The starting design is a 94-residue minibinder whose two helices, joined by a long loop, lie against a mostly helical surface of SarZ, a bacterial helix-turn-helix transcriptional regulator.

SarZ sequence: MYVENSYLSKQLCFLFYVSSKEIIKKYTNYLKEYDLTYTGYIVLMAIENDEKLNIKKLGERVFLDSGTLTPLLKKLEKKDYVVRTREEKDERNLQISLTEQGKAIKSPLAEISVKVFNEFNISEREASDIINNLRNFVSKNFDYSDKK

Starting binder sequence: HPLSPEEREREKQRSQRALGAWFAREMFYLATAELADRYERRARRAEGGGGRTDDDPGLDPNLTPAEYYAHAQEYRDLAQQYLDIAQRYARLAQ

Binder helix 1 lays L19, W22, F23, M27 and F28 across a largely nonpolar patch that includes the target's M45, A110, V114, F117, I122 and I131. Helix 2 runs past target K103, S107 and E111, while binder Y39, H71 and Y75 gather around D50 in a target loop. All structures and outcomes here are computational predictions, not experimental measurements. Each variant is compared with its parent, the best design up to that point.

G20Y puts a large aromatic ring on helix 1, where the glycine only grazes target V114 and N118. The variant ranks far worse than the parent. No reliable bound arrangement is predicted, probably because the helix passes too close to the target here to leave room for tyrosine.

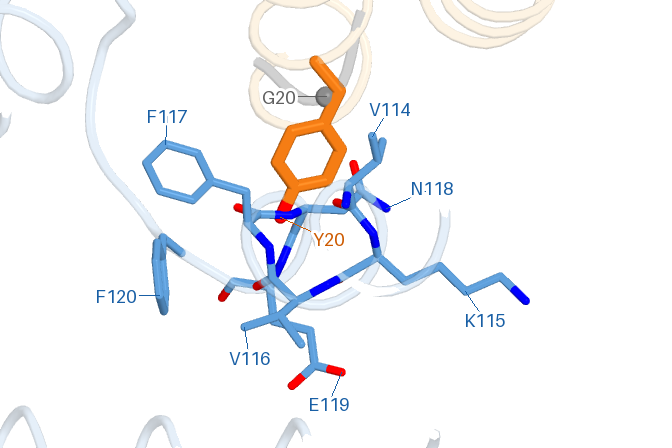
G20Y overlaid on the parent's pose, with the old residue in gray, the new side chain in orange and target residues, including V114 and N118, in blue. Here and below, any dashes link polar atoms that lie close in one sampled model; the text follows the consensus of the predictions, so the two can differ.

Binder M27 rests against target I131, and M27S shortens it to a small polar side chain. This change is predicted to diminish binding sharply. The complex becomes uncertain, which suggests that it depends on a nonpolar contact that serine cannot supply.

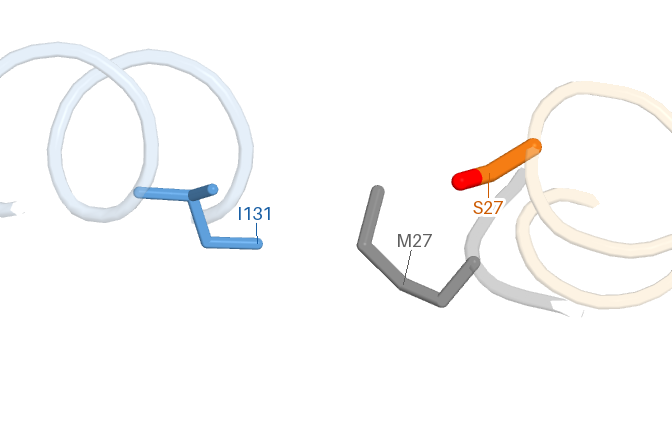
M27S beside target I131, overlaid on the parent's pose.

L19K/F23M alters neighboring turns of helix 1, where the leucine meets target F117, I122 and E124 and the phenylalanine meets target S113, V114 and F117. The pair scores far below the parent and cannot be placed with confidence. Either a charge in the nonpolar patch or the loss of a ring could be responsible.

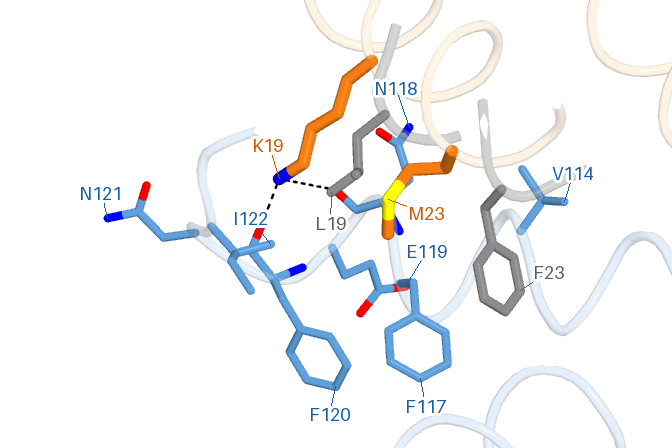
L19K/F23M with target residues including V114, F117, N118 and I122.

In R17A/Y82D, the arginine being replaced makes a backbone hydrogen bond to target N118, and the tyrosine lies against target S107 and A110. The variant ranks far worse, with no dependable model of its contacts. Alanine retains the backbone groups, so exchanging a packed ring for a carboxylate seems the likelier cause, though neither change is tested alone.

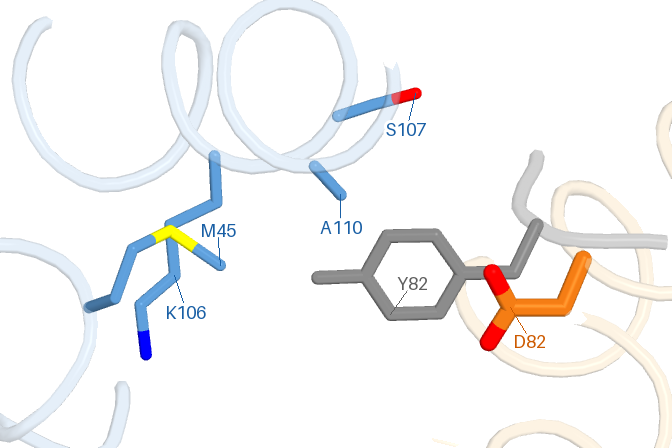
Y82D on the parent's pose, near target M45, K106, S107 and A110.

Binder W22 spans target F117, E124, A127 and S128. Replacing it with valine, W22V, is predicted to diminish binding greatly. The binder's position is no longer well defined, plausibly because so short a side chain leaves most of that surface uncovered.

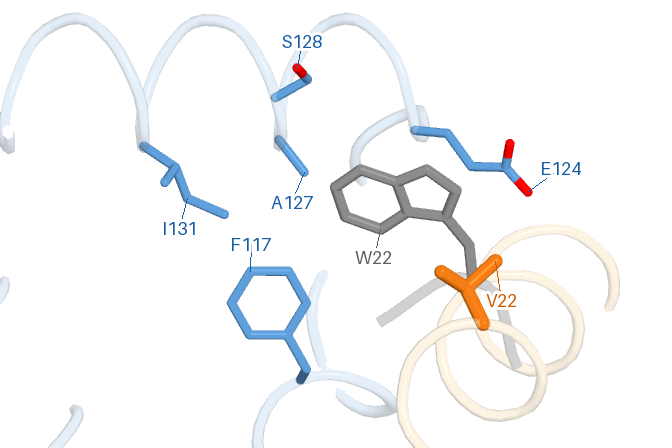
W22V on the parent's pose, facing target F117, E124, A127, S128 and I131.

F23R/F28Y changes both the ring that touches target S113, V114 and F117 and the ring that touches target M45, A110 and S113. It scores far below the parent, and its contacts cannot be read reliably. Burying either arginine's charge or tyrosine's hydroxyl could be costly, but their effects cannot be separated.

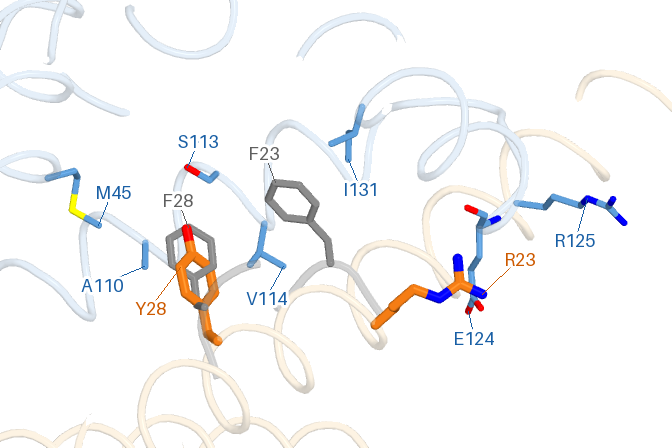
F23R/F28Y on the parent's pose, with target residues including M45, A110, S113 and V114.

G50D falls in the binder's loop, at a glycine with no consistent target contact. The variant ranks far worse and yields no trustworthy complex. Interface contacts do not explain this, although the loop may need a backbone shape that glycine adopts more easily than aspartate.

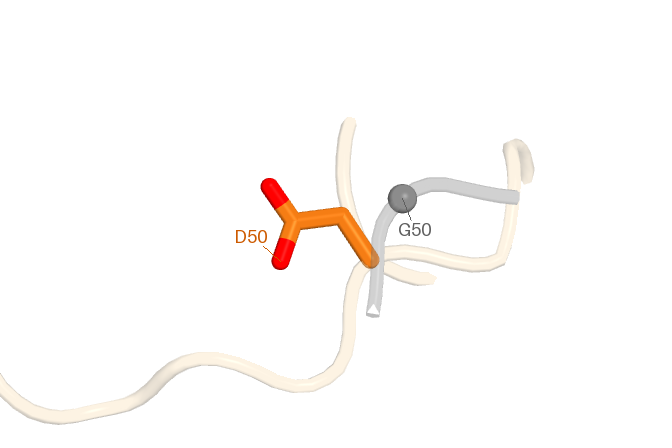
G50D on the parent's pose, with no target residue near enough to be drawn.

F28I keeps binder position 28 nonpolar but removes the ring lying against target M45, A110 and S113. The result scores far below the parent, without a convincing bound arrangement. Nonpolar character alone appears insufficient, as the shorter, branched isoleucine probably cannot fill the same space.

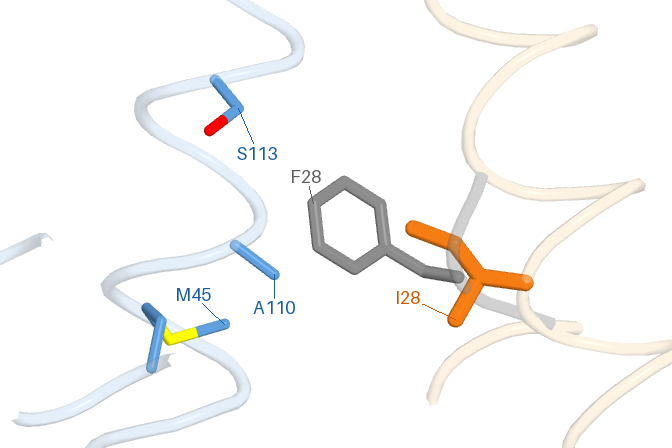
F28I on the parent's pose, beside target M45, A110 and S113.

W22M puts a long, flexible side chain in place of the tryptophan covering target F117, E124, A127 and S128. It is predicted to diminish binding severely, and the binder's placement is uncertain. Together with the valine result, this suggests that the site calls for tryptophan's broad, flat surface.

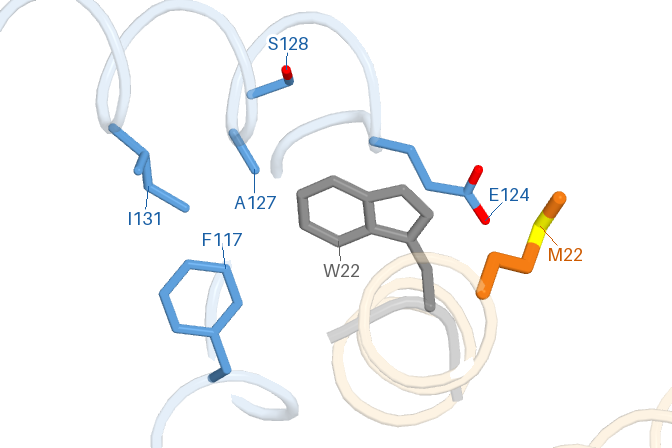
W22M on the parent's pose, among target F117, E124, A127, S128 and I131.

F23Y adds a hydroxyl to the ring that meets target S113, V114 and F117. The variant ranks better and becomes the parent. Tyrosine touches the same residues, while elsewhere binder Q81 loses its hydrogen bond to target S107. The contacts do not explain the gain, though the hydroxyl may suit a partly exposed edge of the patch.

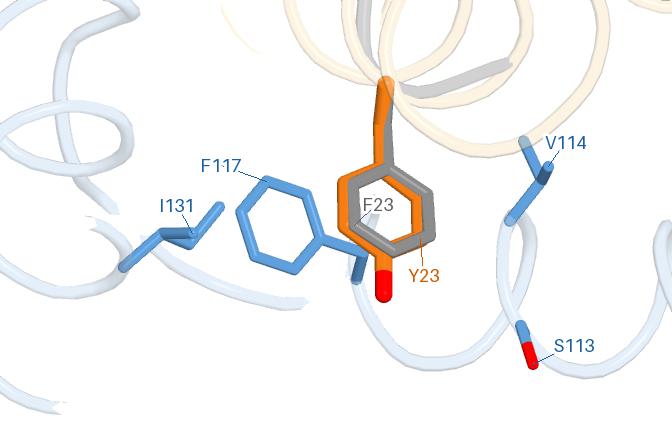
F23Y with target S113, V114, F117 and I131.

With binder Y23 in place, W22V again removes the large ring from target F117, E124, A127 and S128. This variant scores far below its parent and has no well-defined complex. The neighboring tyrosine apparently cannot make up for the missing tryptophan.

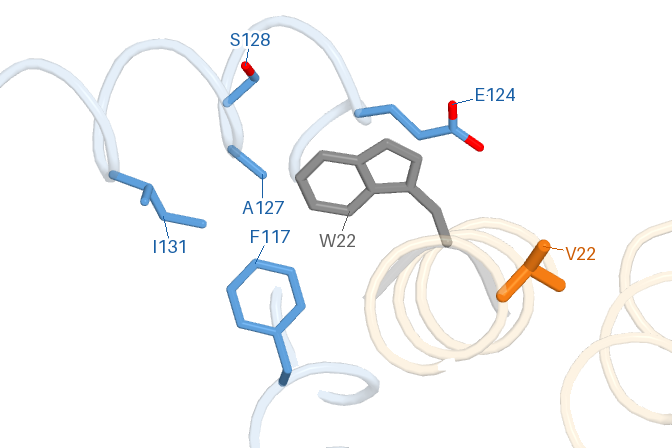
W22V overlaid on the parent's pose, near target F117, E124, A127 and S128.

Y23K exchanges the tyrosine lying on target S113, V114 and F117 for lysine. It ranks far worse, leaving the new contacts unresolved. A flexible, charged chain is probably a poor match for this surface. A need for an aromatic ring would also fit the earlier paired changes that put methionine or arginine here.

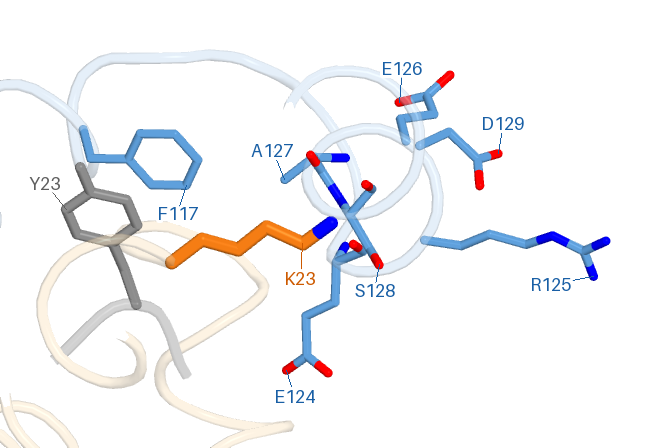
Y23K on the parent's pose, with target residues including F117, E124 and S128.

Farther along helix 1, L35K replaces a leucine that only brushes target E48. The change is predicted to boost binding and is carried forward. The lysine forms salt bridges with target E48 and D50, binder Y75 gains a hydrogen bond to target E48, and binder Q81 recovers its bond to target S107. Charge complementarity is the likely reason, since this acidic loop offers lysine partners that leucine cannot use.

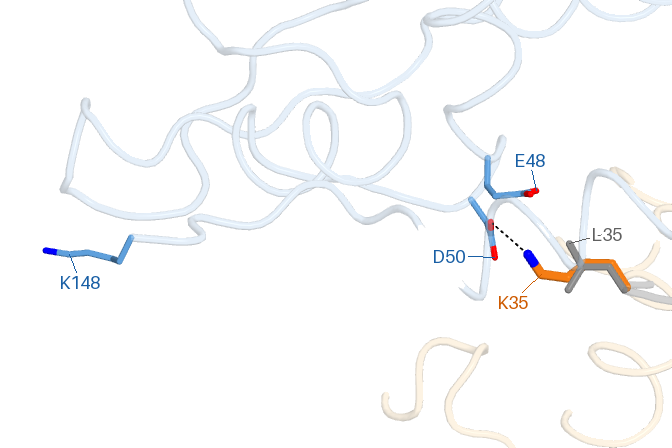
L35K with target E48, D50 and K148.

R17N/E74Y replaces an arginine that now has only glancing contact with target N118 and a glutamate that forms a salt bridge with target K103. The variant ranks about level with the parent, which is retained. Binder N17 hydrogen-bonds to target N118, and binder Y74 bonds to target N49 while resting against it and K103. Binder Q16 also gains hydrogen bonds to target N118 and E119. However, the salt bridge disappears, as do bonds from binder G20 to target N118 and from binder Y75 to target E48 and the N49 backbone. The gains and losses may simply cancel.

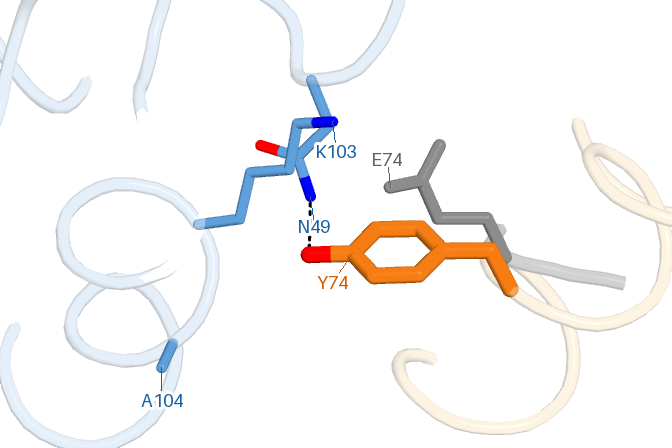
E74Y with target N49, K103 and A104.

R88P introduces proline into helix 2, where the arginine pairs with target E111. It scores far below the parent, and no credible complex emerges. Proline cannot form the salt bridge and lacks the backbone hydrogen that helps hold a helix together, so both charge and shape may contribute.

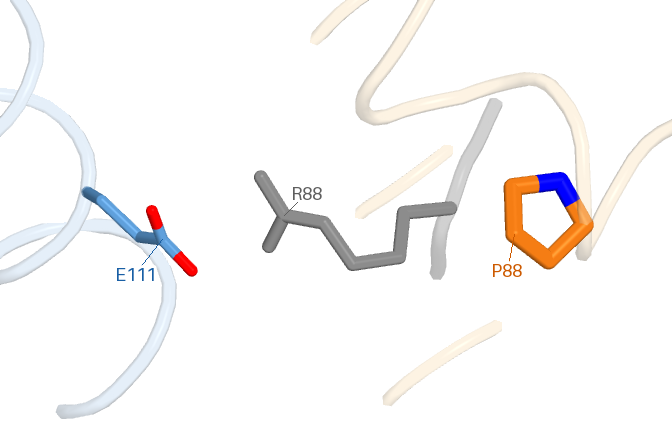
R88P on the parent's pose, opposite target E111.

Binder Q81 both touches and hydrogen-bonds to target S107, and Q81M substitutes a nonpolar chain of similar length. The variant ranks worse. Methionine still touches the serine but makes no hydrogen bond, and binder W22 loses its packing against target F117. The serine seems to favor a polar partner, though the distant loss may matter too.

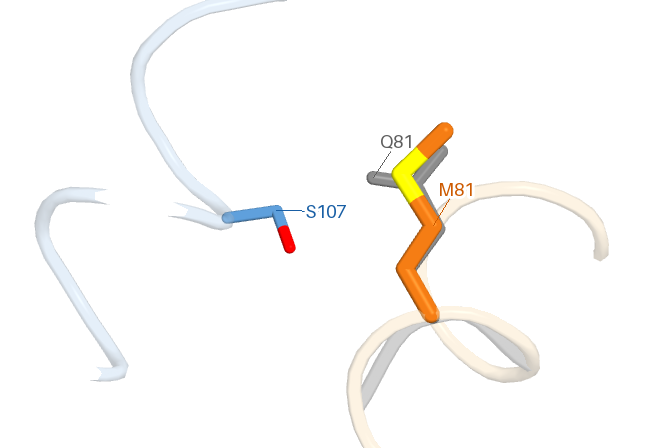
Q81M beside target S107.

L78I moves the branch point of a helix 2 side chain that lightly contacts target N49 and S107. This is predicted to diminish binding. Isoleucine keeps only the faint contact with target N49. So small a difference explains little, but branching next to the backbone may suit the helix less well.

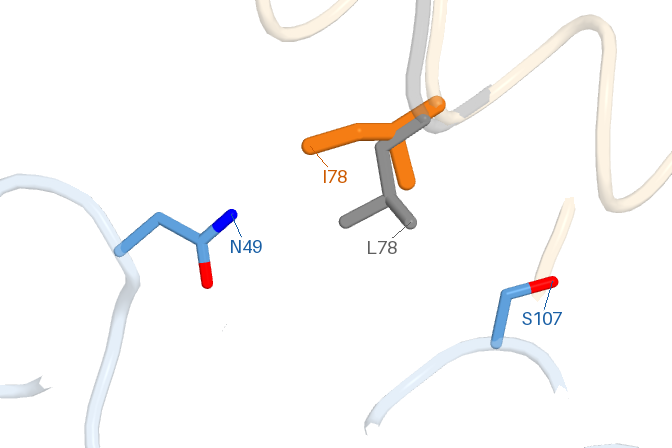
L78I with target N49 and S107.

R17N/D60N changes the arginine that skims target N118 along with a binder loop aspartate that has no regular partner on the target. The variant scores above the parent, and both changes are kept. Binder N17 makes a backbone hydrogen bond to target N118 as binder G20 loses its own, and binder N60 bonds to the backbone of target D50. Removing a negative charge may let the binder's loop approach this acidic region, but neither change is tested alone, so the gain belongs to the pair.

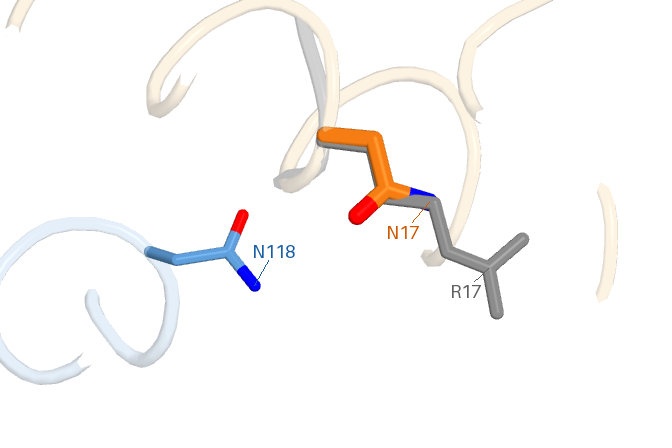
R17N beside target N118.

The best design in the series thus carries R17N/F23Y/L35K/D60N. It ranks far better than the starting design, and its interface is predicted with confidence.

Final binder sequence: HPLSPEEREREKQRSQNALGAWYAREMFYLATAEKADRYERRARRAEGGGGRTDDDPGLNPNLTPAEYYAHAQEYRDLAQQYLDIAQRYARLAQ

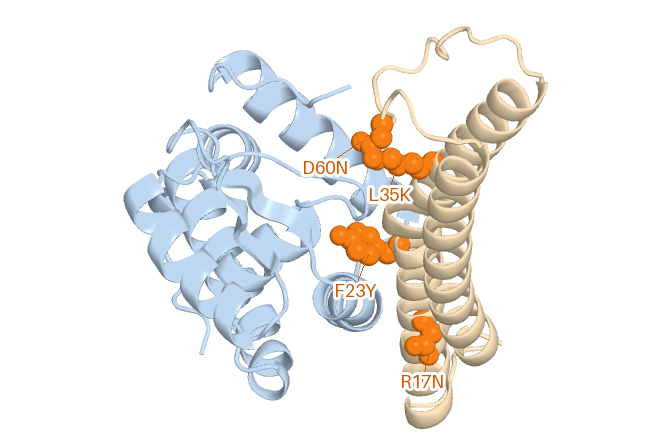
The whole final complex, with SarZ in pale blue, the binder in pale orange and the side chains that differ from the start as orange spheres.

Against SarZ, the predictions favor a closely fitted nonpolar face on binder helix 1: tryptophan at 22, an aromatic ring at 23 (tyrosine in preference to phenylalanine), methionine at 27 and phenylalanine at 28. With binder L19, these cover the patch around target M45, V114, F117 and I131, while glycine at binder position 20 appears to allow a close approach. Trimming these side chains, introducing charge among them or adding a bulky ring at 20 is disfavored.

Around that core, the predictions favor matched polar groups. The target's acidic E48 and D50 suit a binder lysine at 35 and hydrogen-bonding tyrosines at 39 and 75, and binder asparagines at 17 and 60 are favored as a pair. On helix 2, the preferred design keeps L78, Q81 and Y82 near target S107, and R88 opposite target E111. The predictions also argue against changes likely to strain the binder's own backbone, such as proline at 88, isoleucine at 78 or aspartate in place of the loop glycine at 50.